# Nanobody substitutions at a helical surface of Cgi121

A glutamate on a helix of Cgi121, an EKC/KEOPS complex subunit from Schizosaccharomyces pombe, formed the polar focus of the site examined here. The binder was a 123-residue nanobody (VHH). All structures and binding outcomes were computed predictions, not measurements.

Target sequence: MILPLFPETQVHVFVYENVSNCAAIHEQLISQNPIYDYAFLDAATILYKKQVYSAIIRALEDRRDEQMKTKTIHSEVILSLSPKTEISSAFRQFSMTKKSKNIVVVKIDSKLTEEEEFERLDKLVEGNRVEFSDEELQKLIDFKVLKKNYKLDPSTLENPLASILSSIALRGYS

Starting nanobody: DVQLVESGGGLVQAGGSLRLSCAASGFTFSSYSMYWGRQAPGKGREWVSGISWRGGSTAYASSVKGRFTISRDNAKNTLYLQMNNLKPEDTALYYCAAGLFPYSTDEADYDYWGQGTQVTVSS

Co-folded model of the target and the binder:
Amino acid sequence: MILPLFPETQVHVFVYENVSNCAAIHEQLISQNPIYDYAFLDAATILYKKQVYSAIIRALEDRRDEQMKTKTIHSEVILSLSPKTEISSAFRQFSMTKKSKNIVVVKIDSKLTEEEEFERLDKLVEGNRVEFSDEELQKLIDFKVLKKNYKLDPSTLENPLASILSSIALRGYS
Amino acid sequence: DVQLVESGGGLVQAGGSLRLSCAASGFTFSSYSMYWGRQAPGKGREWVSGISWRGGSTAYASSVKGRFTISRDNAKNTLYLQMNNLKPEDTALYYCAAGLFPYSTDEADYDYWGQGTQVTVSS
């Protein structure tokens, strides 16, 4: 994916399955440990690469326009996934929890290559890296959670991508 | 029953200006990124400009940057292209397109296309 609207902003996205230390990571995020300055998402909530990139683009637009609602760009990505404006709901619905098994990890404003950022992240996450692809994301999604988070019904389940991307686009503007 | 209908094309002398409009209906305009493309006679399609769903982010092909301005009015469901300092090489069929992904130069990401409006720039 190309982010031509933000050419000076390097973004990396990683996917891990079978993560054994989500509780430890969660405690480090609560402690605001700067080594853990990423967006940690529960992979059960993520079905598409475009879903993640749309949230990233929205967060970056809001930062540029001085419209961010959260303290960091990574927390803003988590908010941007939500169809609703309430920060606590977005974190509850999309953030990695102590019970998460599979995660999507986003780094914005990276000064490292993808390989270098991976080597750093791999010291923090005890799990198996998989490709950031729709094929791998489909193996990790929980469709019950997806339906609930985006209020999908039978008419939208044939093409949930459109409903999801519209929800991200319309938050706070409909 | 999605429709994208372009207007504002025509014949103009080099150095002149035109403003294209693209009226949208049949979908939630404000949830779509919008794009202008063009096709010159005997050539393939060329991506010209794109704008994010709220209009906060814009991008331009290098051949038109500084001369063309994309904008949108979500209250009127309308996309615009202001074209200034037109050149004969800008002669083309100009079409608008819509895609749910917030910005892409890849036509595979577009969902809807208009029929186009002809712009002809005389030397």

Numbering is sequential along each chain and follows no antibody scheme. The glutamate, target E61, met S52, R54 and S57 in CDR2, the binder's second recognition loop. CDR1 lay against target S166 and L170, while CDR3 covered a largely nonpolar surface including target P4, L5, I57 and L165. Each trial was made on, and compared with, the parent sequence, meaning the best design at that point.

## The interface margins and the serine beside E61

Trial 1 changed S to A at position 33 in CDR1 and T to P at position 105 in CDR3. Neither original residue touched the target consistently. In our computational screen, the pair was predicted to leave binding about unchanged and was not kept. The replacements also made no steady contact, which probably explains the result.

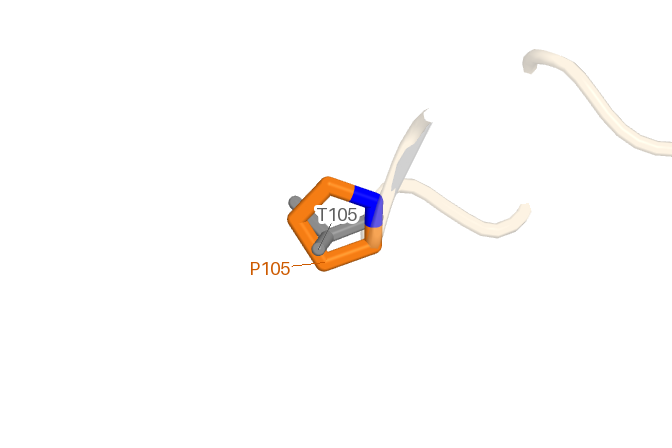
T to P at binder position 105, with the old side chain gray and the new one orange; target residues, blue in close-ups, were too distant to draw. Dashes in these pictures mark polar contacts in a single prediction; the text counts only contacts that most of the models share.

Trial 2 combined S to A at position 33 with S to A at position 52, where the serine hydrogen-bonded to target E61. The predicted binding call was unchanged, and the parent sequence stood. Binder A52 only grazed target L5 and E61, suggesting that this hydrogen bond contributed little.

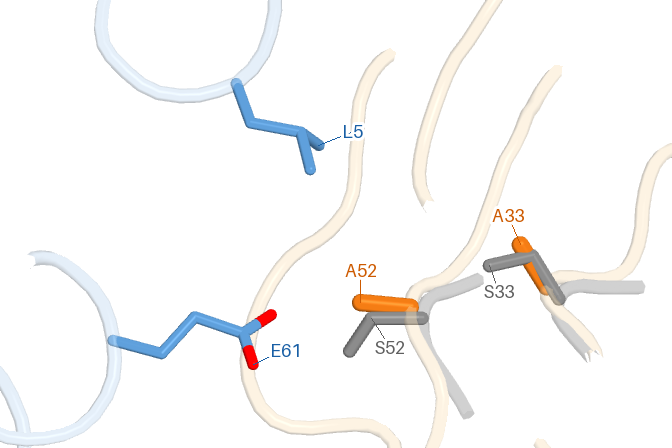
S to A at binder positions 52 and 33, with target L5 and E61.

Trial 3 paired S to A at position 33 with A to R at position 108 in CDR3, both sites lacking steady target contact. The pair was a slight predicted gain for binding and entered the parent sequence. Neither new residue engaged the target, although binder R54 acquired a hydrogen bond to the backbone of target A169. Any benefit was presumably indirect.

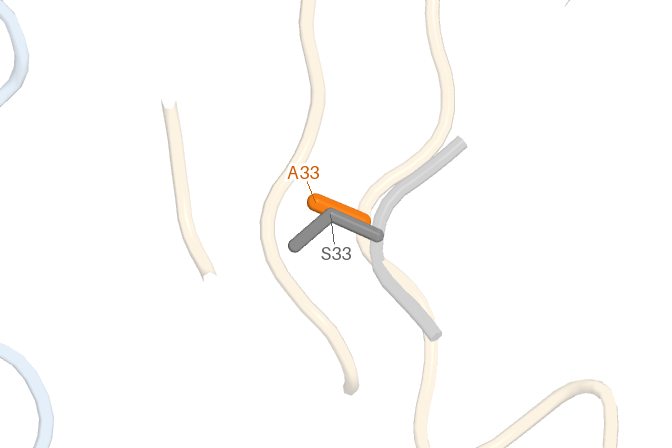
S to A at binder position 33, with no target residue near enough to draw.

## Around the target's N-terminal loop

Trial 4 changed S to Y at position 104 in CDR3 and R back to A at position 108. Neither outgoing residue had a steady target partner. The variant was expected to bind slightly less tightly than the parent sequence and was dropped. Binder Y104 reached target L5, but this added contact brought no net benefit, and its effect could not be separated from the reversion.

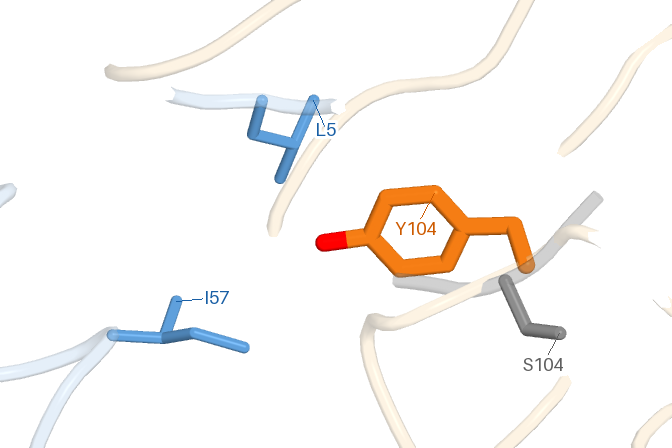
S to Y at binder position 104, with target L5 and I57.

Trial 5 changed Y to F at position 103, where the CDR3 tyrosine rested on target P4 and L5, along with R to A at position 108. The screen predicted essentially unchanged binding, and neither substitution was adopted. Binder F103 still touched L5, suggesting that the tyrosine hydroxyl was dispensable and that binder R108 mattered little.

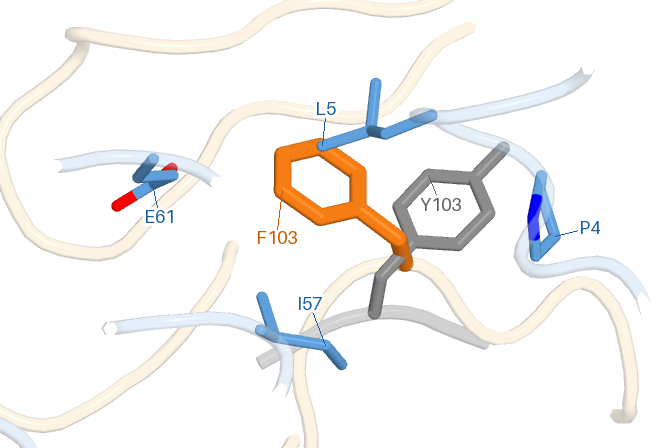
Y to F at binder position 103, with target P4, L5, I57 and E61.

Trial 6 changed A to H at position 59, where the CDR2 alanine brushed target L5, again with R to A at position 108. Predicted binding was weakened relative to the parent sequence, which was retained. The complex could not be modelled confidently, so no contacts explained the loss. Because the reversion had been tolerated in trial 5, the larger, polar histidine was the likelier cause.

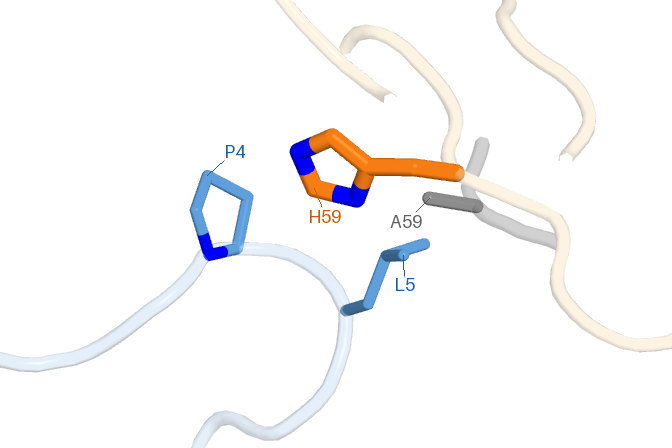
A to H at binder position 59, with target P4 and L5.

## The acidic patch and the C-terminal helix

Trial 7 changed G to R at position 56, L to I at position 100 and Y to F at position 103. The CDR2 glycine's backbone had hydrogen-bonded to target R64; in CDR3, the leucine had touched target A162 and L165, and the tyrosine P4 and L5. The combination was a large predicted gain for binding, and all three substitutions were carried forward.

Binder R56 kept the backbone bond and added salt bridges to target D62 and D65 and a hydrogen bond to Q67. Binder I100 met target L165 and S166, while F103 preserved the tyrosine's contacts. Pairing a long, positive side chain with the aspartates plausibly outweighed repulsion from target R64, although this trial did not isolate the arginine.

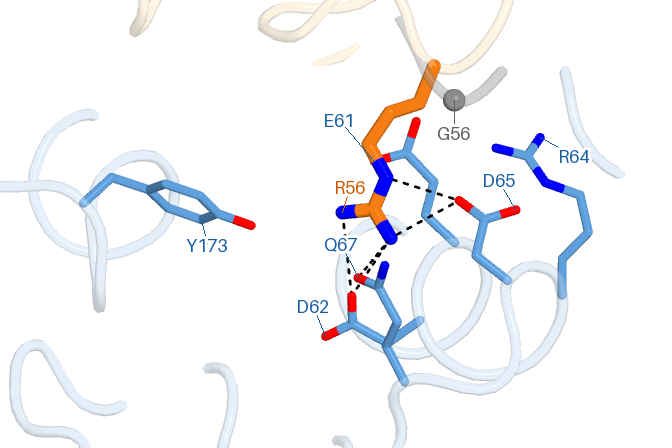
G to R at binder position 56, with target E61, D62, R64, D65, Q67 and Y173.

Trial 8 reverted I to L at position 100, where the isoleucine lay against target L165 and S166. The variant was expected to bind about as well as the parent sequence, so isoleucine remained. Leucine returned to target A162 and L165. Either isomer apparently suited this surface, which, together with trial 5, pointed to binder R56 as the main source of the preceding gain.

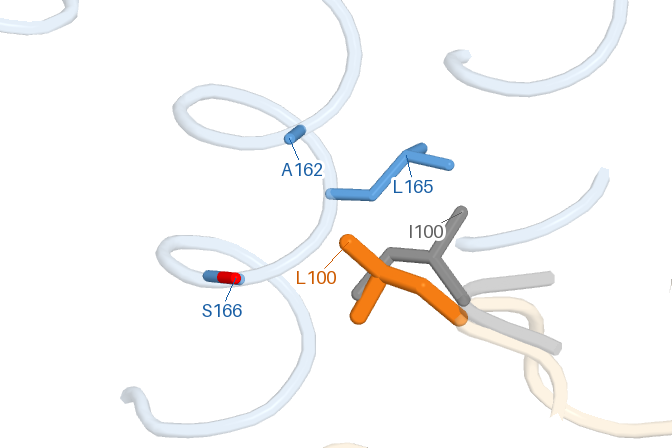
I to L at binder position 100, with target A162, L165 and S166.

## Hydroxyl groups facing E61 and S166

Trial 9 changed S to A at position 31 and S to T at position 57. In CDR1, S31 had hydrogen-bonded to target S166 and touched L170; in CDR2, S57 had hydrogen-bonded to target E61 and R64 and touched L5. In our screen, the pair was predicted to weaken binding and was discarded.

Binder A31 kept its packing without the hydrogen bond, and T57 kept the serine's partners. Binder I100 and F103, however, lost contact with target S166 and P4, respectively. The missing hydroxyl or crowding by the threonine methyl group could have been responsible.

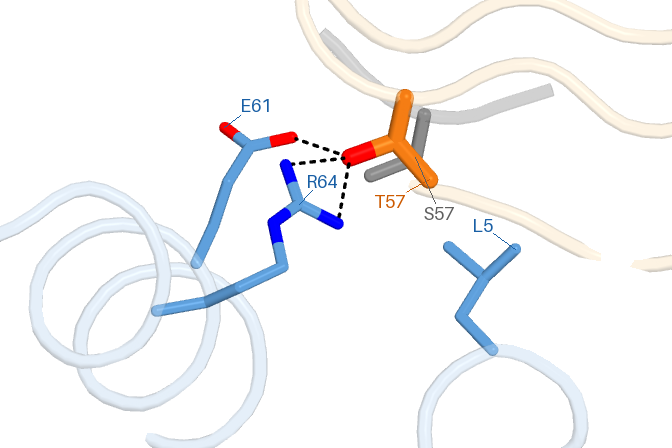
S to T at binder position 57, with target L5, E61 and R64.

Trial 10 changed S to T at position 52 and A to L at position 59. The serine had hydrogen-bonded to target E61, whereas the alanine had no steady contact in this parent sequence. The predicted binding call was improved, and both substitutions were kept. Binder T52 retained the bond and also pressed against E61, L59 lightly met target P4 and L5, and the backbone of binder S57 gained a hydrogen bond to E61. A closer fit around the glutamate may have helped, but neither substitution was tested alone.

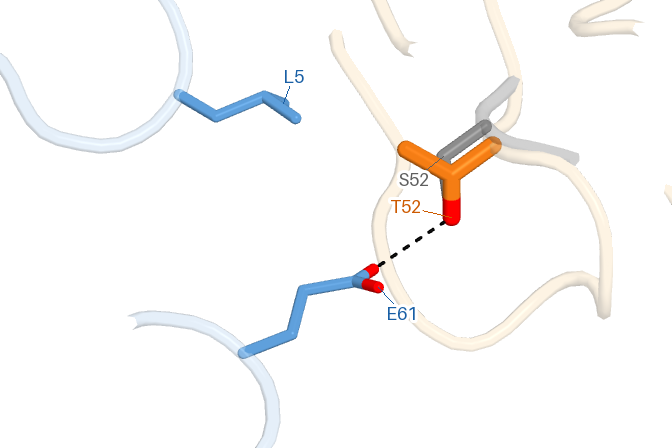
S to T at binder position 52, with target L5 and E61.

## The flanks near L5 and L170

Trial 11 changed F to V at position 103, where the ring covered target P4 and L5. The substitution was computed to be binding-neutral and was not retained. Valine kept the L5 contact, as tyrosine and phenylalanine had, suggesting that an aromatic ring was unnecessary.

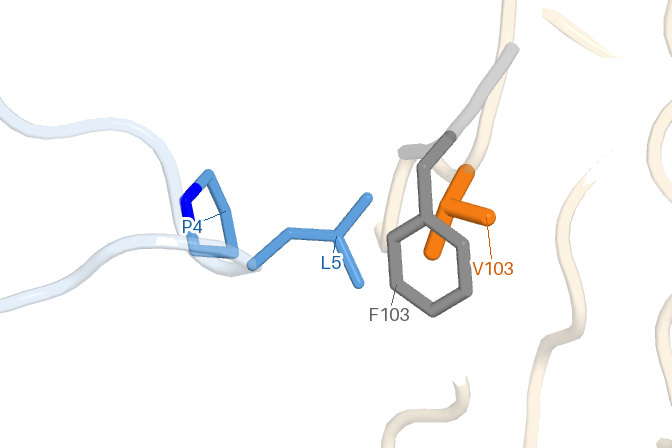
F to V at binder position 103, with target P4 and L5.

Trial 12 changed only S to A at position 31, where the serine hydrogen-bonded to target S166 and touched L170. The variant was expected to bind about as tightly as the parent sequence, which stayed in place. Alanine still lay against both residues, so the hydroxyl appeared expendable. This made threonine at position 57 the likelier liability in trial 9, although the parent sequence had since changed.

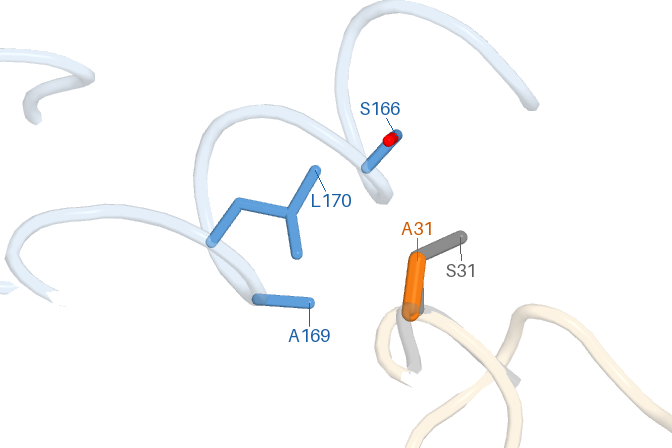
S to A at binder position 31, with target S166, A169 and L170.

Trial 13 repeated S to A at position 31 and added E to F at position 107, a CDR3 site without a steady target partner. The screen predicted little change in binding, and the pair was set aside. Binder A31 behaved as before, and F107 did not engage the target, probably leaving its ring nothing to contribute.

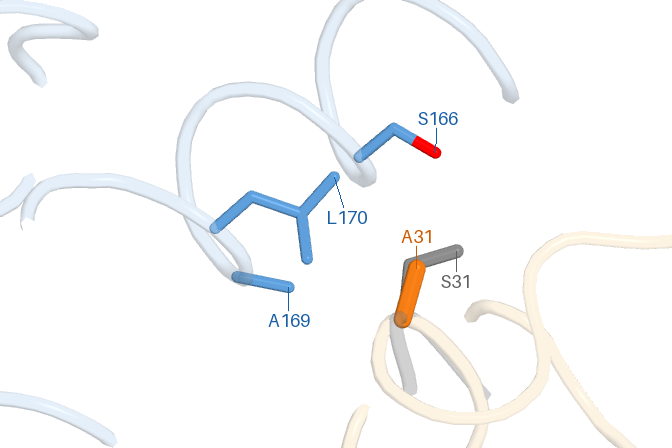
S to A at binder position 31, shown beside target S166, A169 and L170.

Trial 14 changed S to N at position 30, where the CDR1 serine skimmed target L170. Predicted binding was unchanged relative to the parent sequence, and serine was retained. The asparagine's contact was equally marginal, consistent with a peripheral role. Binder R54 traded packing against target Y173 for hydrogen bonds to the backbone of R171 and Y173, with no evident benefit.

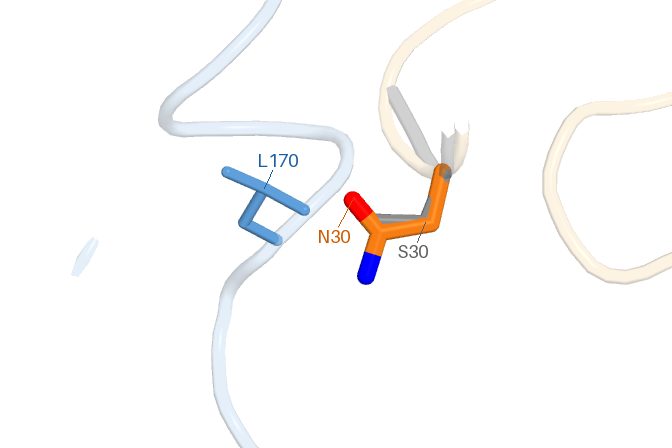
S to N at binder position 30, with target L170.

Trial 15 combined S to N at position 30 with S to A at position 31, replacing both serines beside target L170, the latter also bonded to S166. The pair was binding-neutral in the prediction and was not kept. Binder N30 grazed target L170 and Y173, and A31 stayed against S166 and L170, again suggesting a tolerant edge.

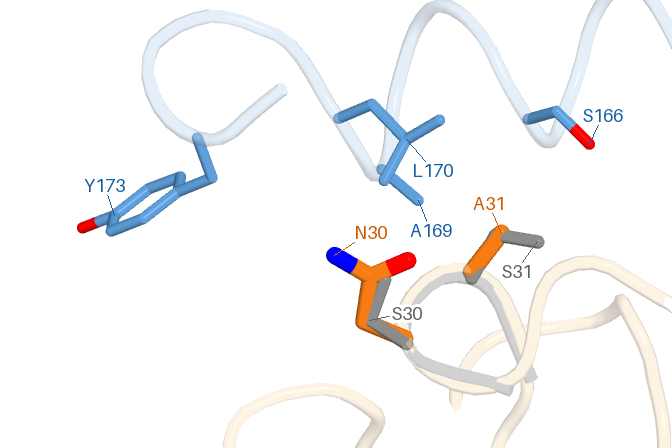
S to A at binder position 31 and S to N at position 30, with target S166, A169, L170 and Y173.

## The assembled interface

The best design came from trial 10 and was predicted to bind far better than the starting nanobody, with a confidently modelled interface. Its substituted residues were A33, T52, R56, L59, I100, F103 and R108.

Final nanobody: DVQLVESGGGLVQAGGSLRLSCAASGFTFSSYAMYWGRQAPGKGREWVSGITWRGRSTLYASSVKGRFTISRDNAKNTLYLQMNNLKPEDTALYYCAAGIFPFSTDERDYDYWGQGTQVTVSS

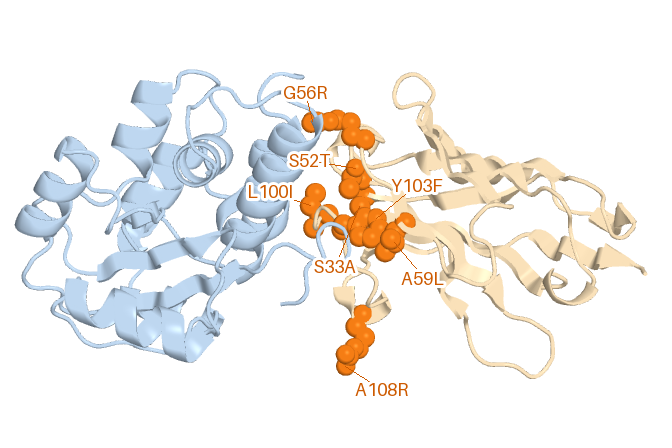
The final complex, with the target pale blue, the binder pale orange and side chains that differ from the start as orange spheres.

The predictions favored a polar CDR2 matched to the target's acidic patch: arginine at binder position 56 to reach target D62 and D65, and small hydroxyl side chains beside E61. The preferred arrangement had serine at position 57 and threonine at 52, the latter accompanied by leucine at 59.

In CDR3, they favored hydrophobic contact with latitude in shape, accepting leucine or isoleucine at position 100 and tyrosine, phenylalanine or valine at 103. A small residue sufficed at CDR1 position 31. Binder W53, R54, F101 and P102 also carried the modelled interface, as did the salt bridge from D109 to target K50, but none was varied.

The predictions argued against histidine at position 59, threonine at 57 and, more weakly, tyrosine at 104, although each was tested only alongside another substitution. Changes at peripheral positions 30, 33, 105, 107 and 108 offered at most a slight predicted benefit.